Single substitutions in a minibinder against a DUF7660 domain-containing protein

The target was a DUF7660 domain-containing protein, possibly a single domain of it, with the sequence: MSNDALDPFKEVMTRESLAAMIHGLCDDFHRRGEEWENRTVEDYLGALAAWITDSPGSYRYLGEEMPPDGDWTFFARALSAAVVYE

The starting binder had the sequence: SEEFEGMSLEEKKRRLIRILIRARRFLPVPVEEVLEFLRERKGEEIEEEGIEEAIRSLSIRDLVEVGRIYRKGVYANSPKFNRFLESIERSLQ

Predicted complex (target, then binder):
């Protein structure tokens, strides 16, 4: 197994790939939105804020340094996590 | 009040399965640790492709163990998940 096969978000490192990732979330919501835990705007934004608040724990778990400023991968992870984070 | 307060144990089991499986699509869950646990419990070689079917077939006690693996990682700071898992743990005591 490749050294990065278990982290599907490693490839979101640019503005363009972030936009593509978000379009993928939109497509997923259209096709399988009933499977999202956070299906309303309010629930999704709440989960997004919660994950961002908790993200130092996630980065320690991953063995990665928390980015000091805005970071495309960080946003991708947050937006993806907000789908299911509780 | 919490959404899970009125749920039967069987409803909680189904929800836990749903959380564990869906999280893999959106969070960096500890796949290798989960696979090690599944291989030990099932006595068979299980690869990532079979992880969802394996999780769906677990007993509630084994599902809680997978939940604990998640709690040490991607859900460590999630009070809602921790309280949900604790509610199931109490029912199994």
């Amino acid at each position: 197994m490749s050294n990065d096969a278990l982290d599907p978000f490693k490839e979101v490192m640019t503005r363009e790939s972030l936009a593509a990732m978000i379009h993928g979330l939109c497509d997923d919501f259209h096709r399988r939105g009933e499977e999202w835990e956070n299906r309303t705007v309010e629930d999704y934004l709440g989960a997004l804020a919660a994950w961002i608040t908790d993200s130092p724990g996630s980065y320690r778990y991953l063995g990665e340094e928390m980015p000091p400023d805005g970071d495309w991968t960080f946003f991708a992870r947050a937006l993806s996590a907000a789908v299911v984070y509780e | 009040s919490e959404e899970f307060e009125g749920m039967s144990l069987e409803e909680k089991k189904r929800r836990l399965i749903r959380i564990l499986i869906r999280a893999r699509r959106f969070l960096p869950v500890p796949v290798e640790e989960v696979l090690e646990f599944l291989r030990e419990r099932k006595g068979e070689e299980i690869e990532e492709e079979g992880i969802e079917e394996a999780i769906r077939s677990l007993s509630i006690r084994d599902l809680v163990e997978v939940g604990r693996i998640y709690r040490k990682g991607v859900y460590a700071n999630s009070p809602k998940f921790n309280r949900f898992l604790e509610s199931i743990e109490r029912s199994l005591q």

All structures and outcomes described here came from computation, and none was measured in an assay.

The first trial changed binder Asn77 to His, which seemed to leave predicted affinity where it was. The asparagine, in a loop, had rested against target Asp54. The histidine instead lay against target Gly57 and formed a hydrogen bond with target Arg60, apparently an even exchange. The starting design remained the incumbent, the best design so far and the basis for the next substitution.

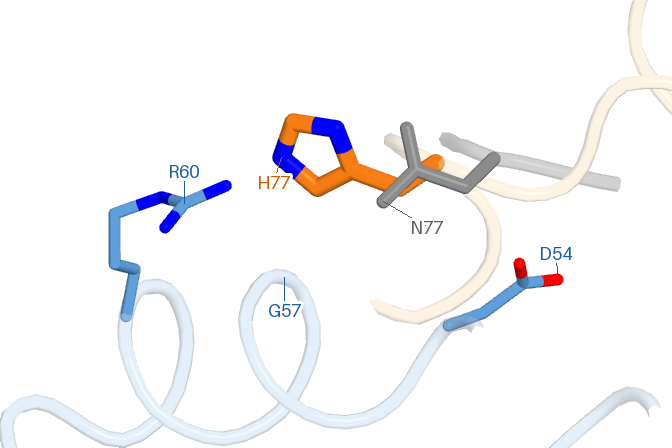
Binder Asn77 (gray) to His (orange), with target Asp54, Gly57 and Arg60 in blue. Each close-up shows one of several predicted models, with close polar atoms joined by dashes; only those that persist from model to model count as bonds in the text.

For Arg25 to Asn, in the binder's first helix, the predicted binding outlook was neutral. The arginine had formed salt bridges with target Asp28 and Glu35, but also sat near the positive charge of target Arg32. The shorter asparagine only grazed target Phe9 and Ser80, while binder Arg22 gained a salt bridge to target Asp28. That new pairing and the relief of repulsion may have offset the losses. Arg25 was retained.

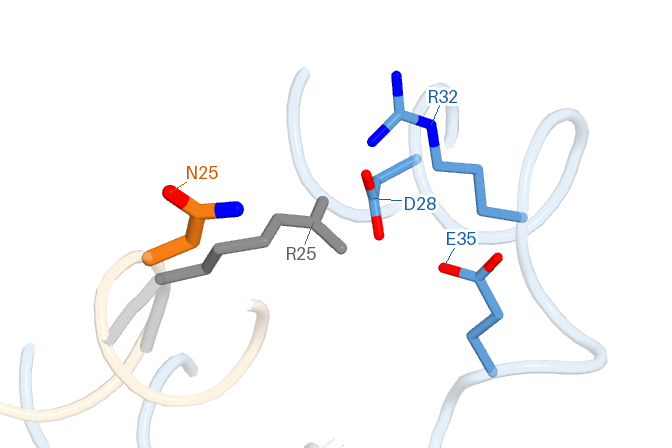
Binder Arg25 to Asn, with target Asp28, Arg32 and Glu35.

The third trial changed Arg18 to Lys in the same helix, and the prediction was, in a word, neutral. Lysine preserved the charge but lost the salt bridge to target Glu37 and found no lasting contact. Binder Ser78 also lost its hydrogen bond to the backbone of target Glu86. Target Glu37 had a second partner in binder Arg22, which may have softened the effect. The incumbent stood.

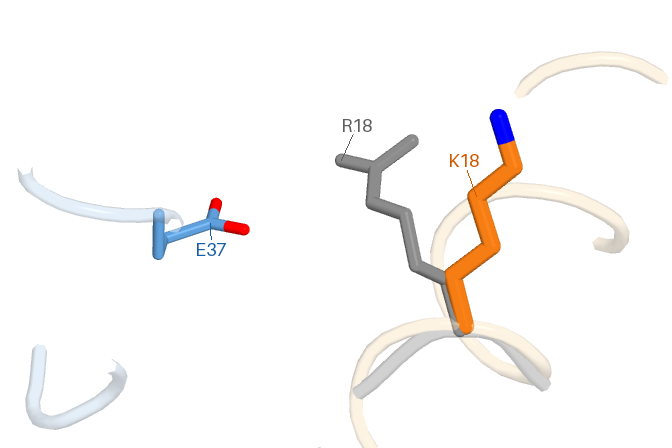
Binder Arg18 to Lys, with target Glu37.

When binder Asn77 was changed to Asp, predicted binding went up. The aspartate stayed against target Asp54 and added a hydrogen bond to the backbone of target Gly57 and a salt bridge with target Arg60. Elsewhere, binder Ile19 came into contact with target Glu86. Aspartate is close to asparagine in size, so it plausibly complemented the arginine's charge without crowding the loop. This design became the incumbent.

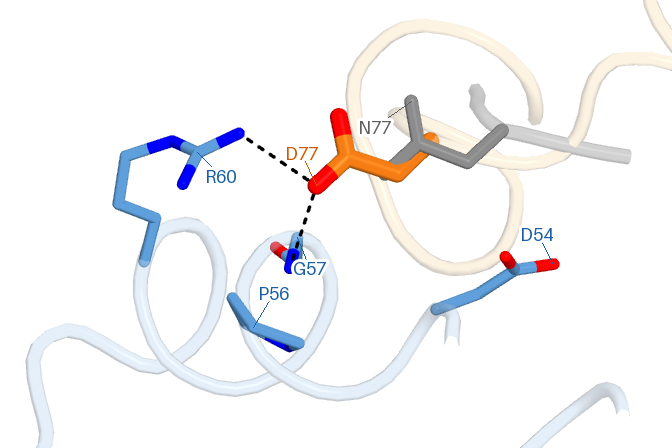
Binder Asn77 to Asp, with target Asp54, Pro56, Gly57 and Arg60.

Changing Lys72 to Leu, in the binder's fourth helix, appeared to lower predicted affinity. Both side chains made only glancing contact with target Tyr61, so the contacts did not explain why replacing a charged residue with a hydrophobic one was costly. The substitution was discarded.

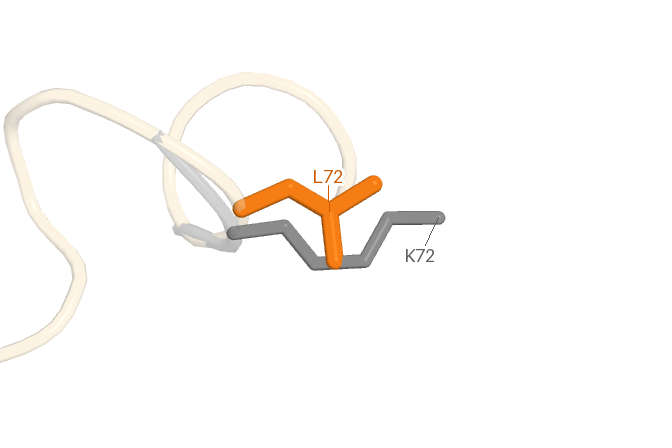
Binder Lys72 to Leu, with no target residue near enough to draw.

For Phe26 to Tyr, in the binder's first helix, the computed outlook was for little change in binding. Both rings lay against target Val83 and Val84, and both residues made a backbone hydrogen bond to target Ser80. Tyrosine gave up contact with target Leu25 and instead met target Asp28, forming a hydrogen bond with it. A polar contact thus seemed to compensate for a hydrophobic one. The incumbent kept Phe26.

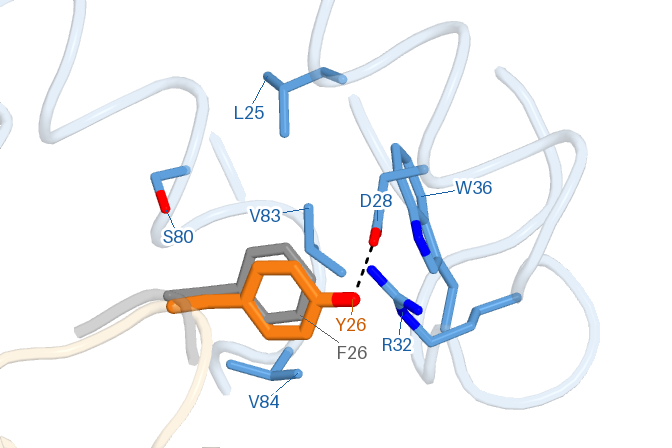
Binder Phe26 to Tyr, with target residues including Leu25, Asp28, Ser80, Val83 and Val84.

The seventh trial, Phe84 to Leu in the binder's fifth helix, was best summed up as neutral for predicted binding. Neither residue had a persistent contact with the target, and the smaller hydrophobic side chain was apparently tolerated. It was not carried forward.

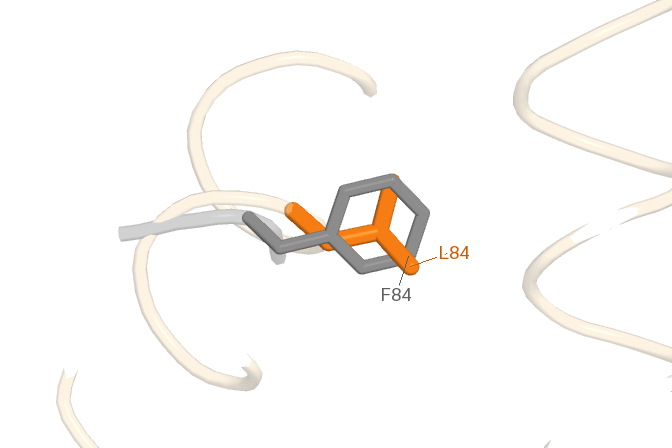
Binder Phe84 to Leu, with no target residue close enough to show.

With Leu27 changed to Met, in the loop after the binder's first helix, predicted binding stayed put. Leucine had nestled against target Ala81 and Val84, whereas methionine contacted target Ala81 and Tyr85. The two side chains are hydrophobic and similar in size, and this patch seemed to accommodate either. Leu27 remained in the incumbent.

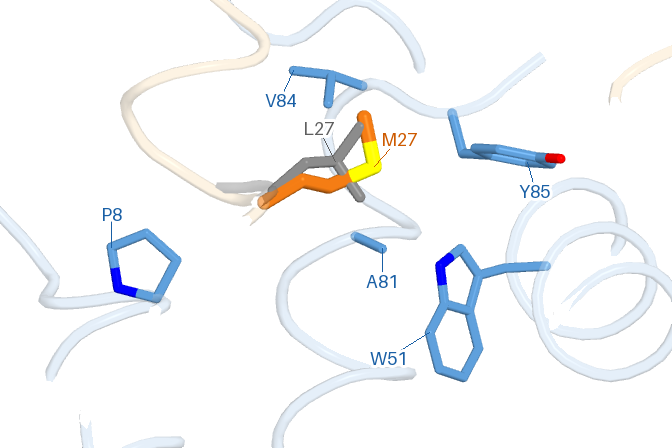
Binder Leu27 to Met, with target residues including Ala81, Val84 and Tyr85.

Changing binder Asp77 to Pro seemed to leave modelled affinity about level with the incumbent's. Proline kept the contact with target Asp54 but lost both the hydrogen bond to target Gly57 and the salt bridge with target Arg60. Those polar interactions were therefore not indispensable. Proline restricts the backbone and might have compensated by steadying the loop, although the contacts did not establish this. Asp77 was kept.

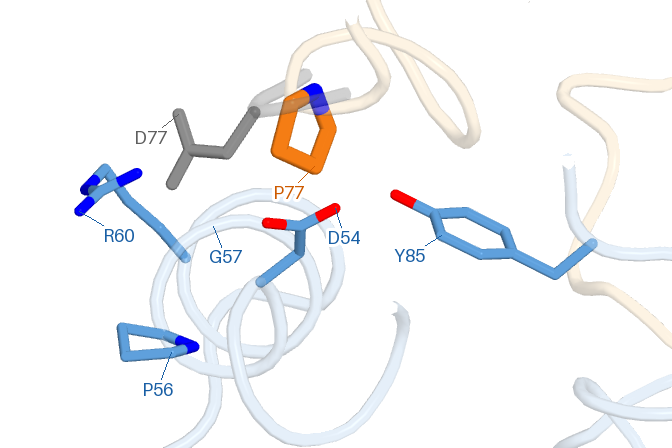
Binder Asp77 to Pro, with target residues including Asp54, Gly57 and Arg60.

For Pro30 to Ser, in a binder loop, the predicted binding outlook was negative. Serine still lay against target Tyr61 and even added a backbone hydrogen bond to it, while binder Pro28 shifted its contact from target Phe9 to target Asp7. The rigid, nonpolar ring of Pro30 may have suited the tyrosine and held the loop in place, which the added hydrogen bond apparently did not make up for. The incumbent was unchanged.

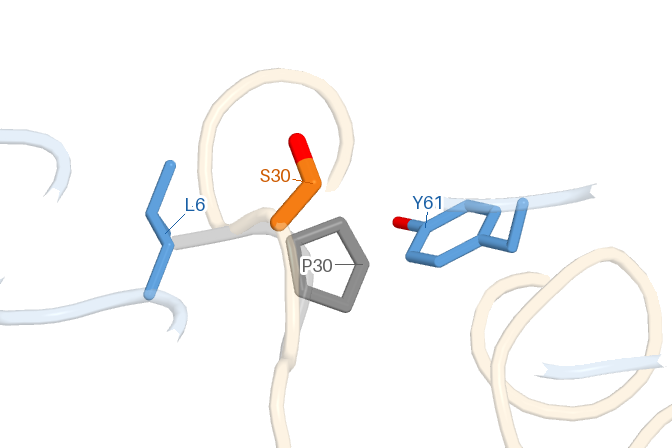
Binder Pro30 to Ser, with target Leu6 and Tyr61.

The eleventh trial changed Phe81 to Tyr in the binder's fifth helix, and predicted binding was, in a word, better. Phenylalanine had brushed target Glu86, whereas tyrosine made no consistent target contact, and binder Pro28 lost its contact with target Phe9. These changes did not account for the gain. Tyr81 joined Asp77 in the incumbent.

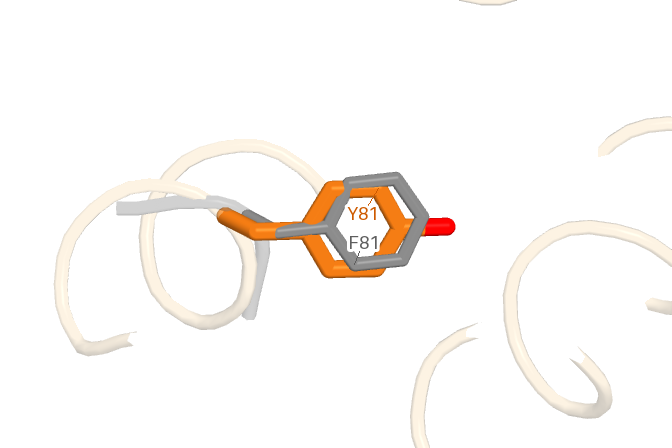
Binder Phe81 to Tyr, with no target residue near enough to draw.

When Ile19 was changed to His in the binder's first helix, predicted binding fell sharply. Isoleucine had rested against target Glu86, while histidine lay against target Val84. Several more distant interactions also disappeared: the backbone hydrogen bond between binder Pro28 and target Tyr61, the contact of binder Val74 with that tyrosine, and the packing of binder Asp77 against target Gly57. Such scattered losses suggested that a polar ring in place of the branched hydrophobic side chain altered how the binder was seated. The substitution was rejected.

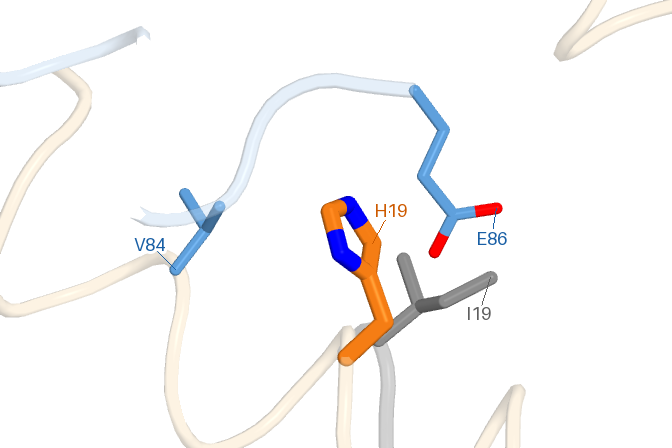
Binder Ile19 to His, with target Val84 and Glu86.

Changing Val74 to Pro, in a binder loop, appeared to raise predicted affinity. Both residues sat against target Tyr61. Binder Pro28 regained its contact with target Phe9, while binder Lys80 lost a salt bridge with target Glu86. Proline often fits well against aromatic rings and may also have stiffened the loop in a suitable shape. Pro74 was carried forward.

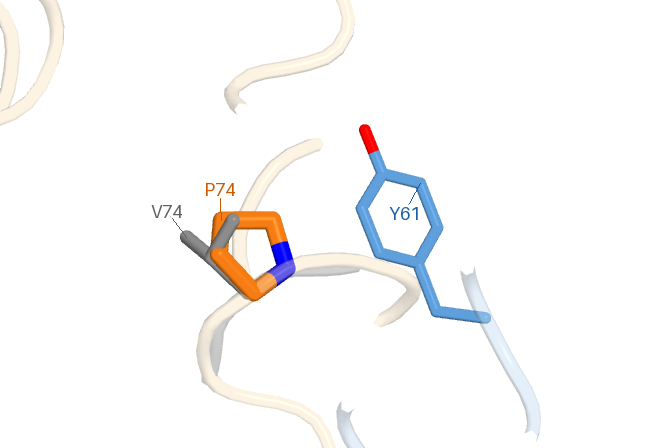
Binder Val74 to Pro, with target Tyr61.

For Lys42 to Leu, in the binder's second helix, the expected effect on binding was neutral. Neither side chain engaged the target in a sustained way. Binder Arg22 stopped packing against target Glu37, and binder Arg25 against target Arg32, at no evident cost. The incumbent retained Lys42.

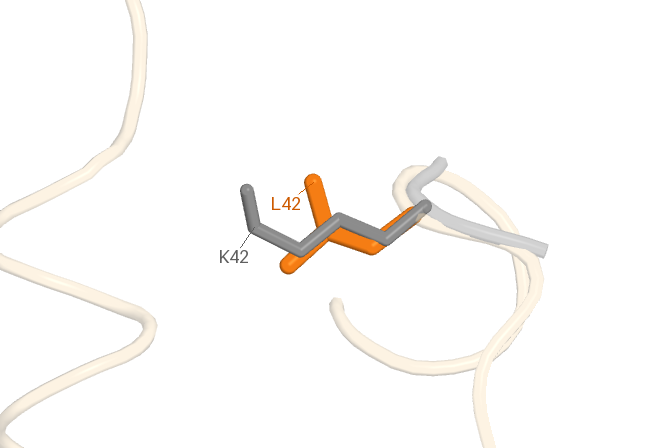
Binder Lys42 to Leu, with no target residue close enough to show.

The fifteenth trial, Arg71 to Ser in the binder's fourth helix, amounted to a predicted improvement. Neither the long, charged arginine nor the small, polar serine held a contact with the target, so the interface offered no direct explanation. Ser71 entered the incumbent.

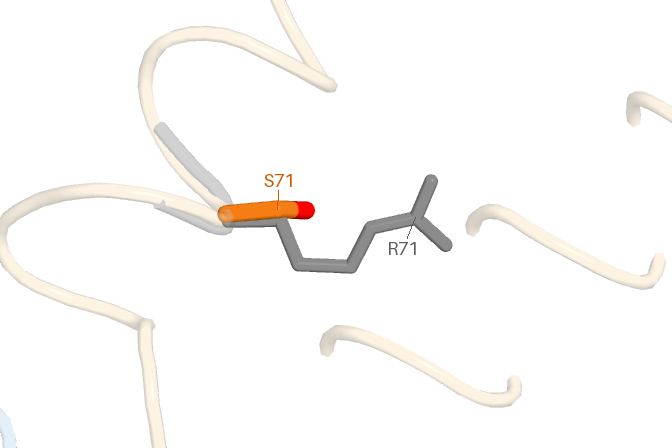
Binder Arg71 to Ser, with no target residue near enough to draw.

With binder Asp77 changed to Leu, predicted binding went down. Leucine lay against target Asp54, Pro56 and Gly57, but lost the hydrogen bond to Gly57 and the salt bridge with target Arg60. Binder Pro28 moved from target Phe9 to target Asp7, its backbone hydrogen bond with target Tyr61 passed to binder Val29, and binder Arg25 ceased packing against target Arg32. Because proline at position 77 had shed the same polar interactions without penalty, their loss alone was an incomplete explanation. Leucine may have added awkward bulk while offering none of proline's rigidity. Asp77 stayed.

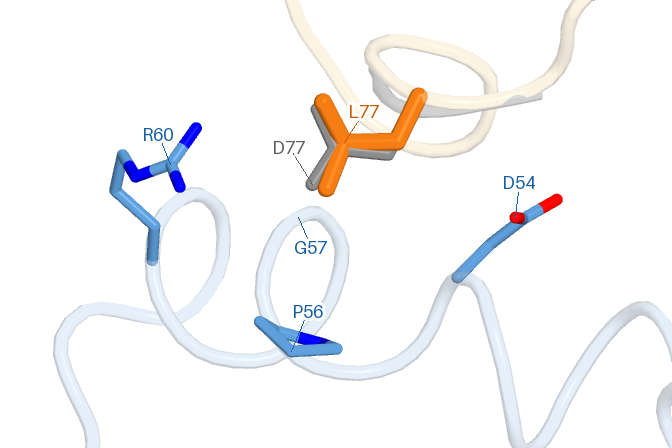
Binder Asp77 to Leu, with target Asp54, Pro56, Gly57 and Arg60.

Changing Val29 to Trp, in a binder loop, seemed to leave predicted affinity lower. Valine had skimmed target Phe9 and Tyr61, and the much larger tryptophan only brushed the tyrosine. Binder Pro28 lost its backbone hydrogen bond to target Tyr61, and binder Ala76 lost contact with target Gly57. The added bulk may have displaced both loops without providing useful packing of its own. Val29 was retained.

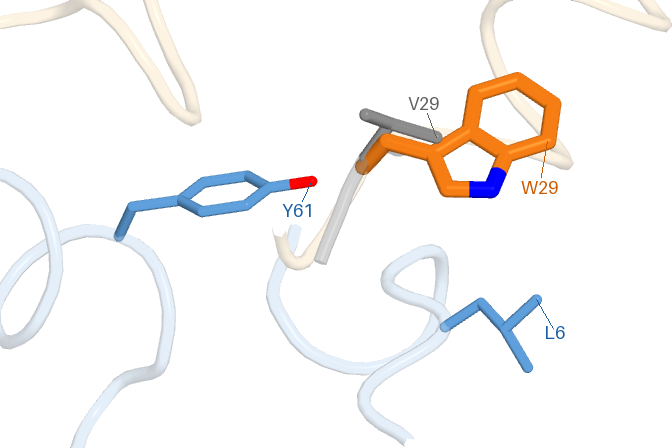
Binder Val29 to Trp, with target Leu6 and Tyr61.

For Lys72 to Trp, in the binder's fourth helix, the predicted binding outlook was negative. Tryptophan, like lysine, made only marginal contact with target Tyr61, leaving the result unexplained by contacts. Since leucine had also been unfavorable, the position may prefer a charged or polar side chain. The incumbent stood.

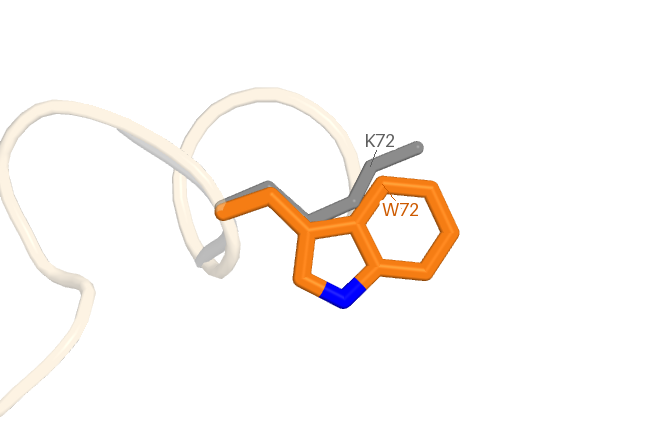
Binder Lys72 to Trp, with no target residue close enough to show.

The best design overall combined Arg71 to Ser, Val74 to Pro, Asn77 to Asp and Phe81 to Tyr. It was predicted to bind far better than the starting design, and its interface was modelled with confidence. Its sequence was: SEEFEGMSLEEKKRRLIRILIRARRFLPVPVEEVLEFLRERKGEEIEEEGIEEAIRSLSIRDLVEVGRIYSKGPYADSPKYNRFLESIERSLQ

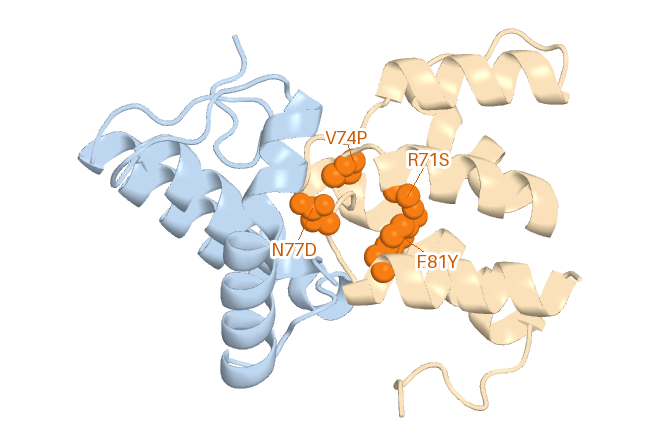
The whole final complex, with the target in pale blue, the binder in pale orange and the side chains that differ from the start as orange spheres.

Taken together, the predictions favored a binder that met the target's acidic residues with positive charge and its nonpolar patches with hydrophobic side chains. In the binder's first helix, Arg15 paired with target Glu86, Arg18 and Arg22 with target Glu37, and Arg25 with target Asp28 and Glu35, although Lys18 and Asn25 were each tolerated. Binder Phe26 and Leu27 covered target Leu25, Ala81, Val83 and Val84, with tyrosine and methionine as acceptable respective alternatives. Binder Ile19, against target Glu86, was strongly preferred to histidine.

In the binder's loops, the predictions favored prolines at positions 30 and 74 against target Tyr61, alongside binder Pro28, which also contacted target Phe9 and Leu62. Position 77 was best served by aspartate paired with target Arg60, or about equally by proline. Binder Tyr75, Ala76, Ser78 and Lys80 completed the interface at target Gly57, Tyr85 and Glu86 but were not varied. Binder Ser71 and Tyr81 were favored for reasons the contacts did not reveal. The binder substitutions to avoid, according to the predictions, were histidine at 19 above all, then tryptophan at 29, serine at 30, leucine at 77 and large hydrophobic side chains in place of Lys72.